# Nanobody variants against a Neisseriaceae integrase DNA-binding domain-containing protein

Target sequence: MPLNDRQIKNAKPAETGKKTKMFDGGGLYLEVTPAGGKVFRLKYRIDGKEKTFTIGKYPTISLVEARQAAENARCLLVSPPYFYIQPFVYK

Starting nanobody, numbered sequentially: QLQLVESGGGLVQAGGSLRLSCTASGSTFAMGWFRQGPGKEREFVASINIINGATYYVDSVKGRFTISRDNAKNTLYLQMNSLKSEDTAVYYCAAIGSGYRLTFDHWGKGTRVTVSS

Predicted starting complex, target first:
Amino acid sequence: MPLNDRQIKNAKPAETGKKTKMFDGGGLYLEVTPAGGKVFRLKYRIDGKEKTFTIGKYPTISLVEARQAAENARCLLVSPPYFYIQPFVYK
Amino acid sequence: QLQLVESGGGLVQAGGSLRLSCTASGSTFAMGWFRQGPGKEREFVASINIINGATYYVDSVKGRFTISRDNAKNTLYLQMNSLKSEDTAVYYCAAIGSGYRLTFDHWGKGTRVTVSS
């Protein structure tokens, strides 16, 4: 099930001292560190290999912003370079 | 939030080499180098897509410049070889941040490169 703001706000570190992952879907998850930090990350694949991209820390990055960033990362995964340099080259 | 700090600029003779560095304080989707020569508009030099690793260069620097990134240090590099006087410019590090737009919306203050004959 997707995350909601209440789950993220109330998330606590595991007593084992290990990181925990709370998934929102599509590879987006919240990582809760042993120190209590909360970081949005995205899991994705490139050439058959799994990769992880760090989006940013909660609450500086909201759940809504993390979802938008995940979509932007997925778009960049398949985008040719011209797509994002066009305003500076073709004016 | 996201800050980009360039270093490595200086004075170099034509035919020489220089390596620029740019350290990012946070996550980036793509990074690149732009330059502005005296009295000219800022122009694109090179980019790297952080998500898939793809690189792209303006034709005038292909074969001479190499963009690369050290993910552990969150640092972008531009290795500039076979420098020419027309490469003289202020070089800017730029990034597509993790925000709302897929455009280069974060910029460093620049580092000056002067190529002398």
């Amino acid at each position: 099930m997707p995350l909601n703001d209440r789950q993220i706000k109330n998330a606590k570190p595991a007593e084992t001292g290990k990181k925990t992952k709370m998934f929102d879907g599509g590879g987006l998850y919240l990582e809760v560190t042993p120190a209590g930090g909360k970081v949005f990350r995205l899991k994705y694949r490139i050439d058959g290999k799994e990769k992880t991209f760090t989006i940013g820390k909660y609450p500086t990055i909201s759940l809504v912003e993390a979802r938008q960033a995940a979509e932007n990362a997925r778009c960049l995964l398949v985008s040719p370079p011209y797509f994002y340099i066009q305003p500076f080259v073709y004016k | 939030q996201l800050q980009l700090v360039e270093s490595g600029g200086g004075l170099v003779q034509a035919g020489g080499s220089l390596r620029l560095s740019c350290t990012a304080s946070g996550s980036t989707f793509a990074m690149g180098w732009f330059r502005q020569g005296p009295g000219k508009e800022r122009e694109f030099v090179a980019s790297i897509n952080i998500i898939n690793g793809a690189t792209y260069y303006v034709d005038s620097v292909k074969g001479r410049f190499t963009i690369s990134r050290d993910n552990a240090k969150n640092t972008l590099y531009l290795q500039m070889n076979s420098l020419k006087s027309e490469d003289t410019a202020v070089y800017y590090c730029a990034a597509i941040g993790s925000g709302y737009r897929l455009t280069f919306d974060h910029w460093g203050k620049g580092t000056r490169v002067t190529v002398s004959s």

All structures and binding effects described here come from computation, not experiment.

## Phenylalanine 29 to methionine

This mutant ranks far higher than the starting binder and becomes the reference. Both side chains contact target Phe53, Ala69, Asn72, Ala73 and Leu76, but flexible methionine may fit among them more easily than a rigid ring. Elsewhere, the binder gains contacts with target Ile55, Tyr82 and Tyr84.

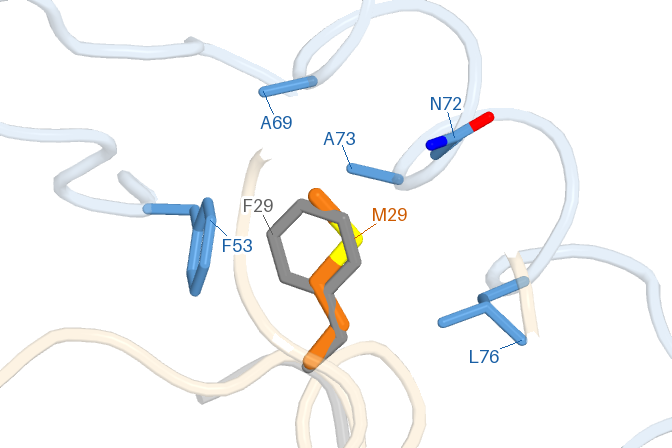
Phenylalanine 29 (gray) to methionine (orange), with target Phe53, Ala69, Asn72, Ala73 and Leu76 in blue. These views use one predicted model apiece and draw its polar contacts as dashes; a bond that most other predictions lack is treated as absent in the text.

## Isoleucine 51 to leucine and isoleucine 96 to phenylalanine

Predicted binding is improved, and both mutations enter the reference. Binder Leu51 keeps the backbone hydrogen bond to target Tyr44 and the packing against Tyr44, Phe53, Ala73, Leu76 and Leu77. Binder Phe96 reaches target Leu76 as well as Tyr84, possibly burying more nonpolar surface, although neither mutation can be credited separately.

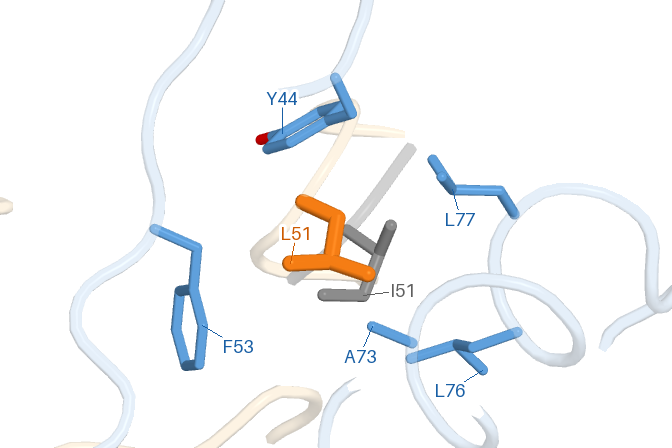
Isoleucine 51 to leucine, among target Tyr44, Phe53, Ala73, Leu76 and Leu77.

## Threonine 28 to tryptophan

The mutant ranks lower than the reference. Like threonine, tryptophan only grazes target Phe53, so its bulk adds no real packing. Binder Phe96 also loses contact with target Tyr84, which may account for the decline.

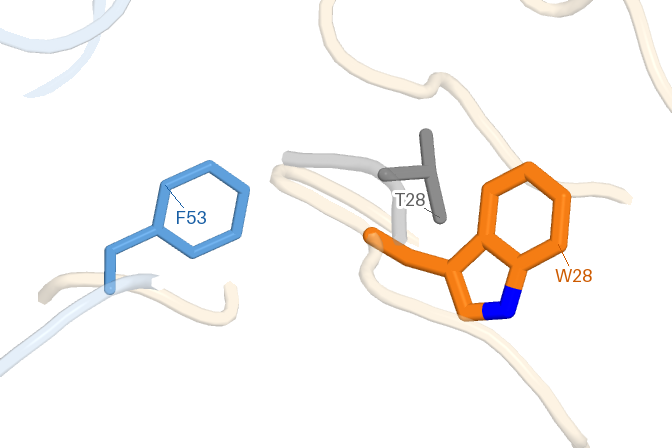
Threonine 28 to tryptophan, beside target Phe53.

## Phenylalanine 96 to arginine

Predicted binding is greatly reduced. Phenylalanine rests against target Leu76 and Tyr84, whereas arginine only brushes Leu76 and Phe83. The binder shifts, and its Phe34 and Trp107 lose target Phe88. A charged group seems poorly suited to this hydrophobic patch.

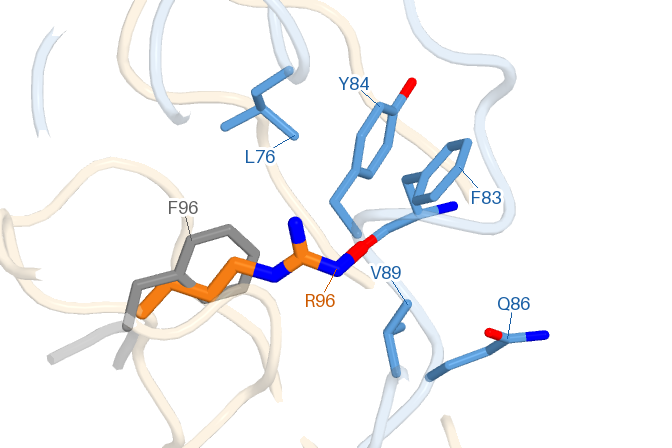
Phenylalanine 96 to arginine, near target Leu76, Phe83 and Tyr84.

## Tyrosine 100 to leucine

Predicted binding is essentially unchanged, so the reference keeps tyrosine. That residue hardly reaches target Asn72, while leucine forms a backbone hydrogen bond to it and contacts target Glu65 and Gln68. Laying a nonpolar side chain against these polar residues may offer little.

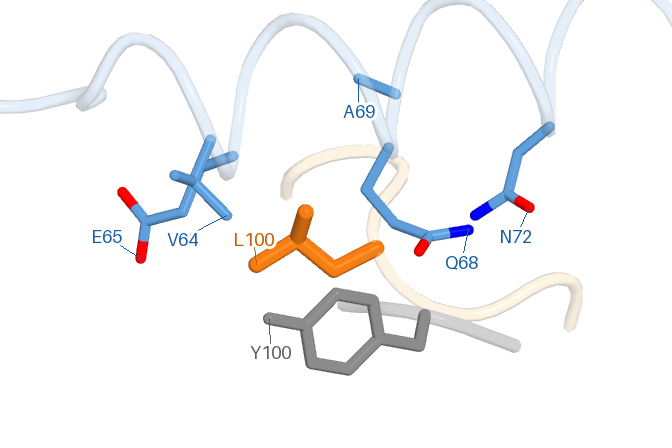
Tyrosine 100 to leucine, near target Glu65, Gln68 and Asn72.

## Asparagine 49 to leucine

This mutation reduces predicted binding. Leucine contacts target Leu76 and Tyr84, but its side chain cannot replace asparagine's hydrogen bond to the Leu76 backbone. The binder moves, and its Phe34, Leu51 and Tyr56 lose target Phe88, Leu76 and Ile85, respectively. The small amide may help seat the interface.

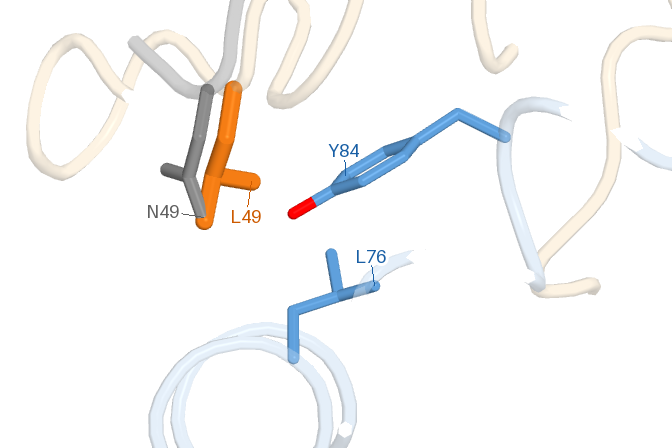
Asparagine 49 to leucine, beside target Leu76 and Tyr84.

## Alanine 30 to leucine and tyrosine 100 to leucine

The double mutant ranks about level with the reference and is not retained. Binder Ala30 skims target Leu76, and its larger replacement finds no consistent partner. Binder Leu100 contacts target Glu65 and again makes a backbone hydrogen bond to Asn72, while some packing on target Leu76 and Tyr84 is lost elsewhere.

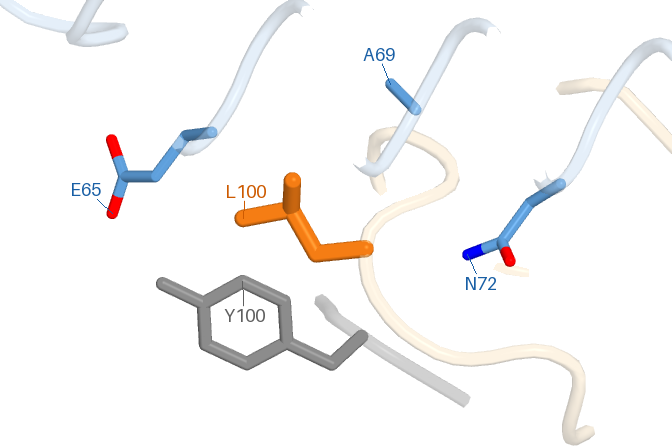
Tyrosine 100 to leucine, near target Glu65, Ala69 and Asn72, with the old binder superimposed on the new pose.

## Asparagine 49 to tyrosine and phenylalanine 104 to leucine

This pair ranks far lower. In the reference, binder Asn49 hydrogen-bonds to the backbone of target Leu76, and binder Phe104 lies against target Tyr84. The mutant cannot be placed reliably, so its contacts and the share due to each mutation are unknown.

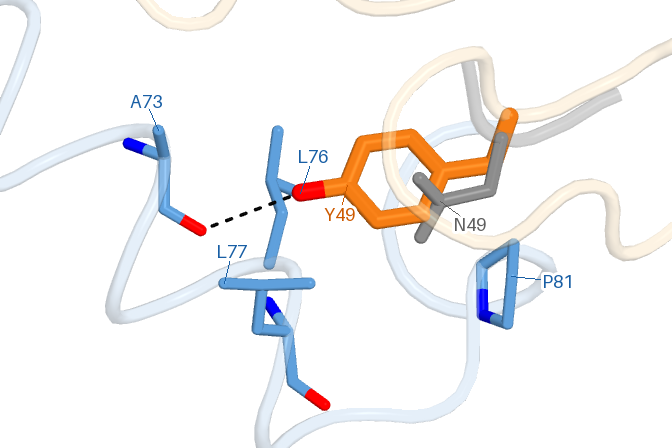
Asparagine 49 to tyrosine, near target Ala73, Leu76, Leu77 and Pro81.

## Threonine 28 to leucine

Predicted binding is reduced. The side chain's contact with target Phe53 stays marginal. Farther away, binder Phe34 and Trp107 lose target Phe88, which binder Thr103 now meets, and Phe34 contacts target Pro87 instead. The local contacts do not explain this rearrangement.

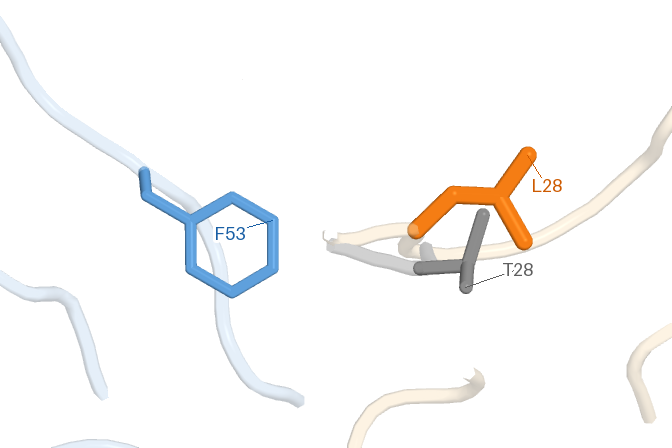
Threonine 28 to leucine, beside target Phe53.

## Leucine 51 to tyrosine and leucine 102 to arginine

The mutant ranks far below the reference and has no dependable binding orientation. Binder Leu51 normally occupies the hydrophobic cluster around target Phe53 and Leu77, while binder Leu102 lies along a target helix at Asn72, Cys75 and Leu76. Added bulk at 51, charge at 102, or both could be responsible.

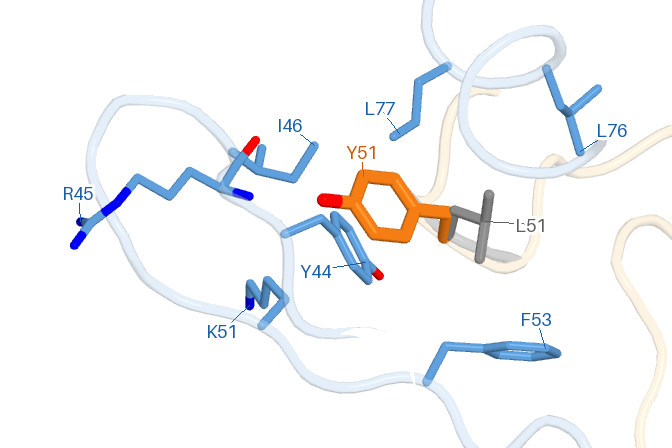
Leucine 51 to tyrosine, overlaid on the reference pose near target Tyr44, Phe53, Leu76 and Leu77.

## Asparagine 52 to aspartate and phenylalanine 104 to tyrosine

Together these mutations sharply reduce predicted binding. Binder residue 52 still contacts target Ile46, and binder Tyr104 keeps the packing on target Tyr84 while adding a hydrogen bond to its backbone. However, the binder repositions and its Phe34 loses target Phe88. The new charge or hydroxyl may be costly beside nonpolar surfaces.

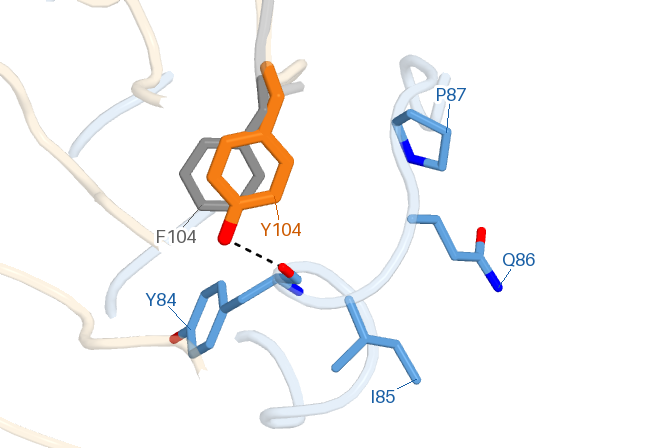
Phenylalanine 104 to tyrosine, near target Tyr84, Ile85, Gln86 and Pro87.

## Asparagine 49 to aspartate and leucine 51 to tyrosine

This combination ranks far lower, and its placement on the target is uncertain. Both original residues contact target Leu76. Aspartate's charged side chain cannot donate a hydrogen bond as asparagine's can, and tyrosine may crowd the hydrophobic cluster, but neither explanation is isolated.

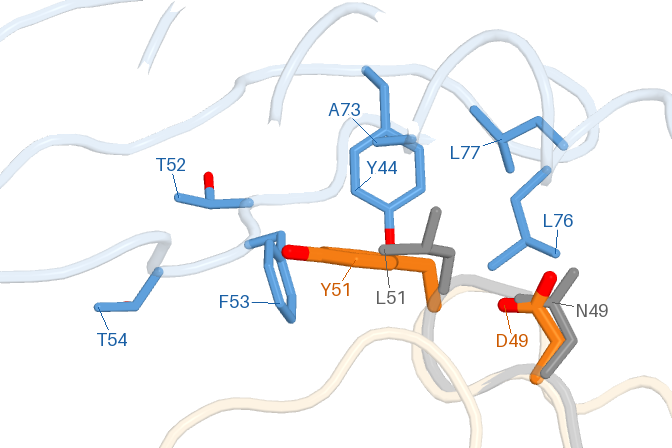
Asparagine 49 to aspartate and leucine 51 to tyrosine, overlaid on the reference pose near target Tyr44, Phe53 and Leu76.

## Methionine 29 to phenylalanine and tyrosine 100 to leucine

The mutant ranks lower. Binder Phe29 keeps methionine's partners and adds target Asn72, while binder Leu100 again engages target Glu65, Gln68 and Asn72. Because the mutation at 100 is neutral alone, the ring at 29 is the likelier cause, consistent with the first mutant.

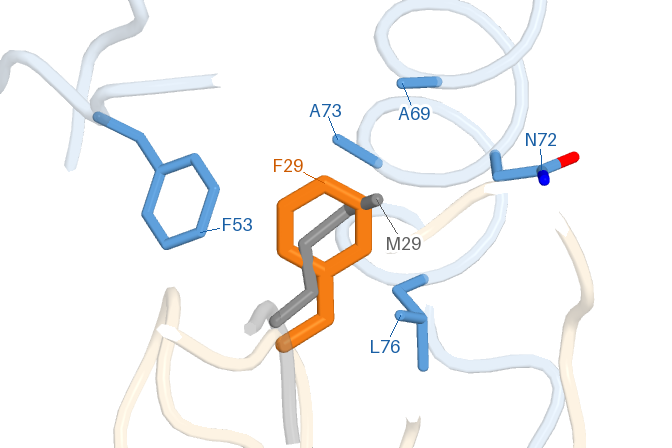
Methionine 29 to phenylalanine, among target Phe53, Ala69, Asn72, Ala73 and Leu76.

## Leucine 51 to tyrosine and leucine 102 to tryptophan

Predicted binding is strongly reduced, and no reliable complex emerges. Large aromatics replace two leucines that both contact target Leu76. Every mutant carrying binder Tyr51 fares this way, suggesting crowding, although that mutation never appears alone.

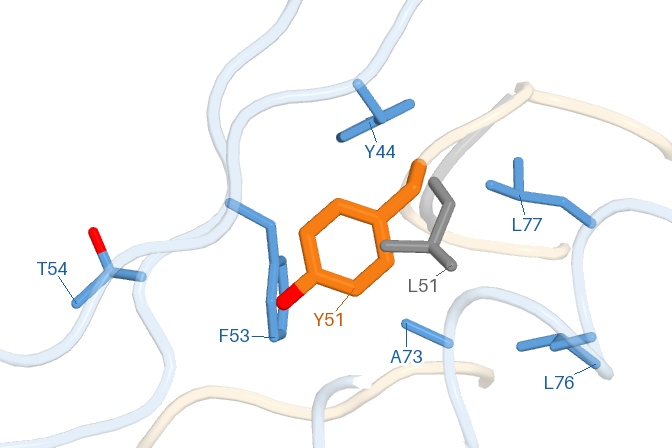
Leucine 51 to tyrosine, overlaid on the reference pose near target Tyr44, Phe53, Ala73 and Leu76.

## Phenylalanine 104 to serine

Serine ranks lower than phenylalanine. It gives up the packing on target Tyr84 and makes only glancing contact with Phe88. The binder shifts, and its Leu102 loses target Cys75. A small polar side chain apparently cannot cover this aromatic surface.

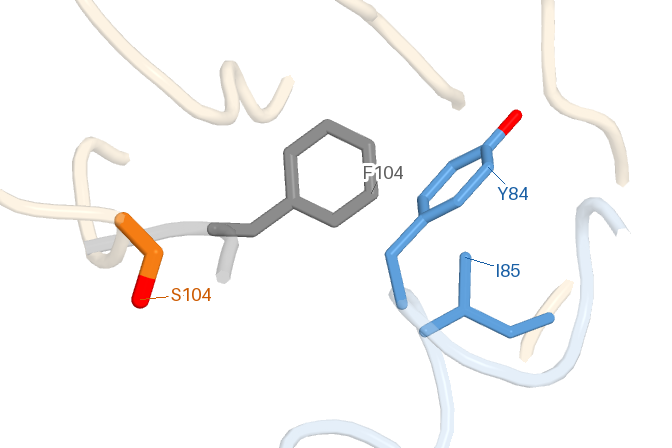
Phenylalanine 104 to serine, beside target Tyr84 and Ile85.

## Serine 27 to tyrosine and methionine 29 to threonine

Predicted binding is improved, and this mutant becomes the reference. Binder Tyr27 trades serine's hydrogen bond to the target Thr54 backbone for packing on Phe53 and Thr54. Binder Thr29 keeps only target Phe53 among methionine's partners, and binder Leu102 gains target Phe83. The ring at 27 may compensate for the smaller residue at 29, but their effects are not separated.

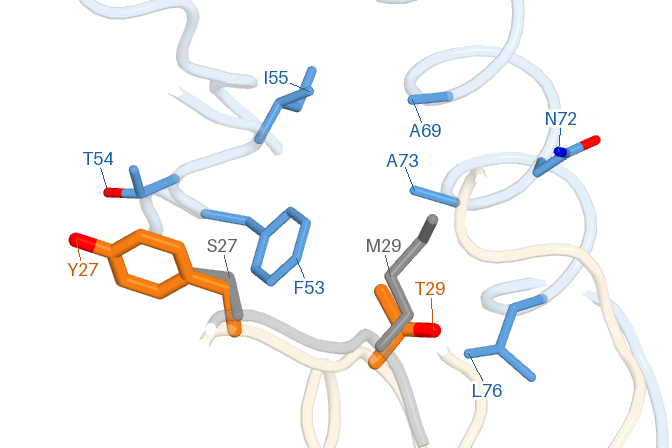
Serine 27 to tyrosine and methionine 29 to threonine, near target Phe53, Thr54, Ala73 and Leu76.

## The combined mutations

The last mutant is the best overall and ranks far higher than the start, with a confidently modelled interface. It carries serine 27 to tyrosine, phenylalanine 29 to threonine, isoleucine 51 to leucine and isoleucine 96 to phenylalanine.

Final sequence: QLQLVESGGGLVQAGGSLRLSCTASGYTTAMGWFRQGPGKEREFVASINILNGATYYVDSVKGRFTISRDNAKNTLYLQMNSLKSEDTAVYYCAAFGSGYRLTFDHWGKGTRVTVSS

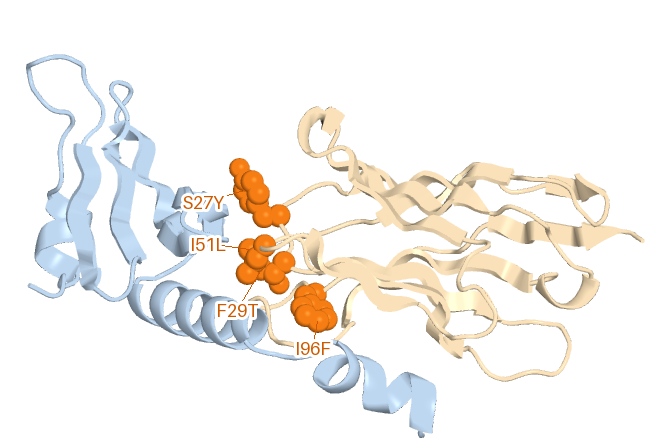
The final complex, with the target pale blue, the binder pale orange and side chains that differ from the start as orange spheres.

## What the target favors

The predictions favor well-fitted hydrophobic coverage of two target regions. Around target Phe53 and Leu76, they favor leucines at binder positions 51 and 102 and a small neutral amide at 49. At binder position 29, methionine, or threonine paired with Tyr27, is preferred to phenylalanine. Around target Tyr84, Ile85 and Phe88, they favor an aromatic face built from binder Phe96 and Phe104, supported by Phe34, Phe44, Tyr56 and Trp107.

The predictions disfavor arginine at binder position 96, serine at 104, leucine at 49 and larger hydrophobic residues at 28. Tyrosine at 51 and aspartate at 49 or 52 are suspect, though seen only in double mutants. Leucine at 100, with or without leucine at 30, brings no gain. An added contact or hydrogen bond appears worthwhile only if the rest of the interface stays seated, particularly on target Phe88.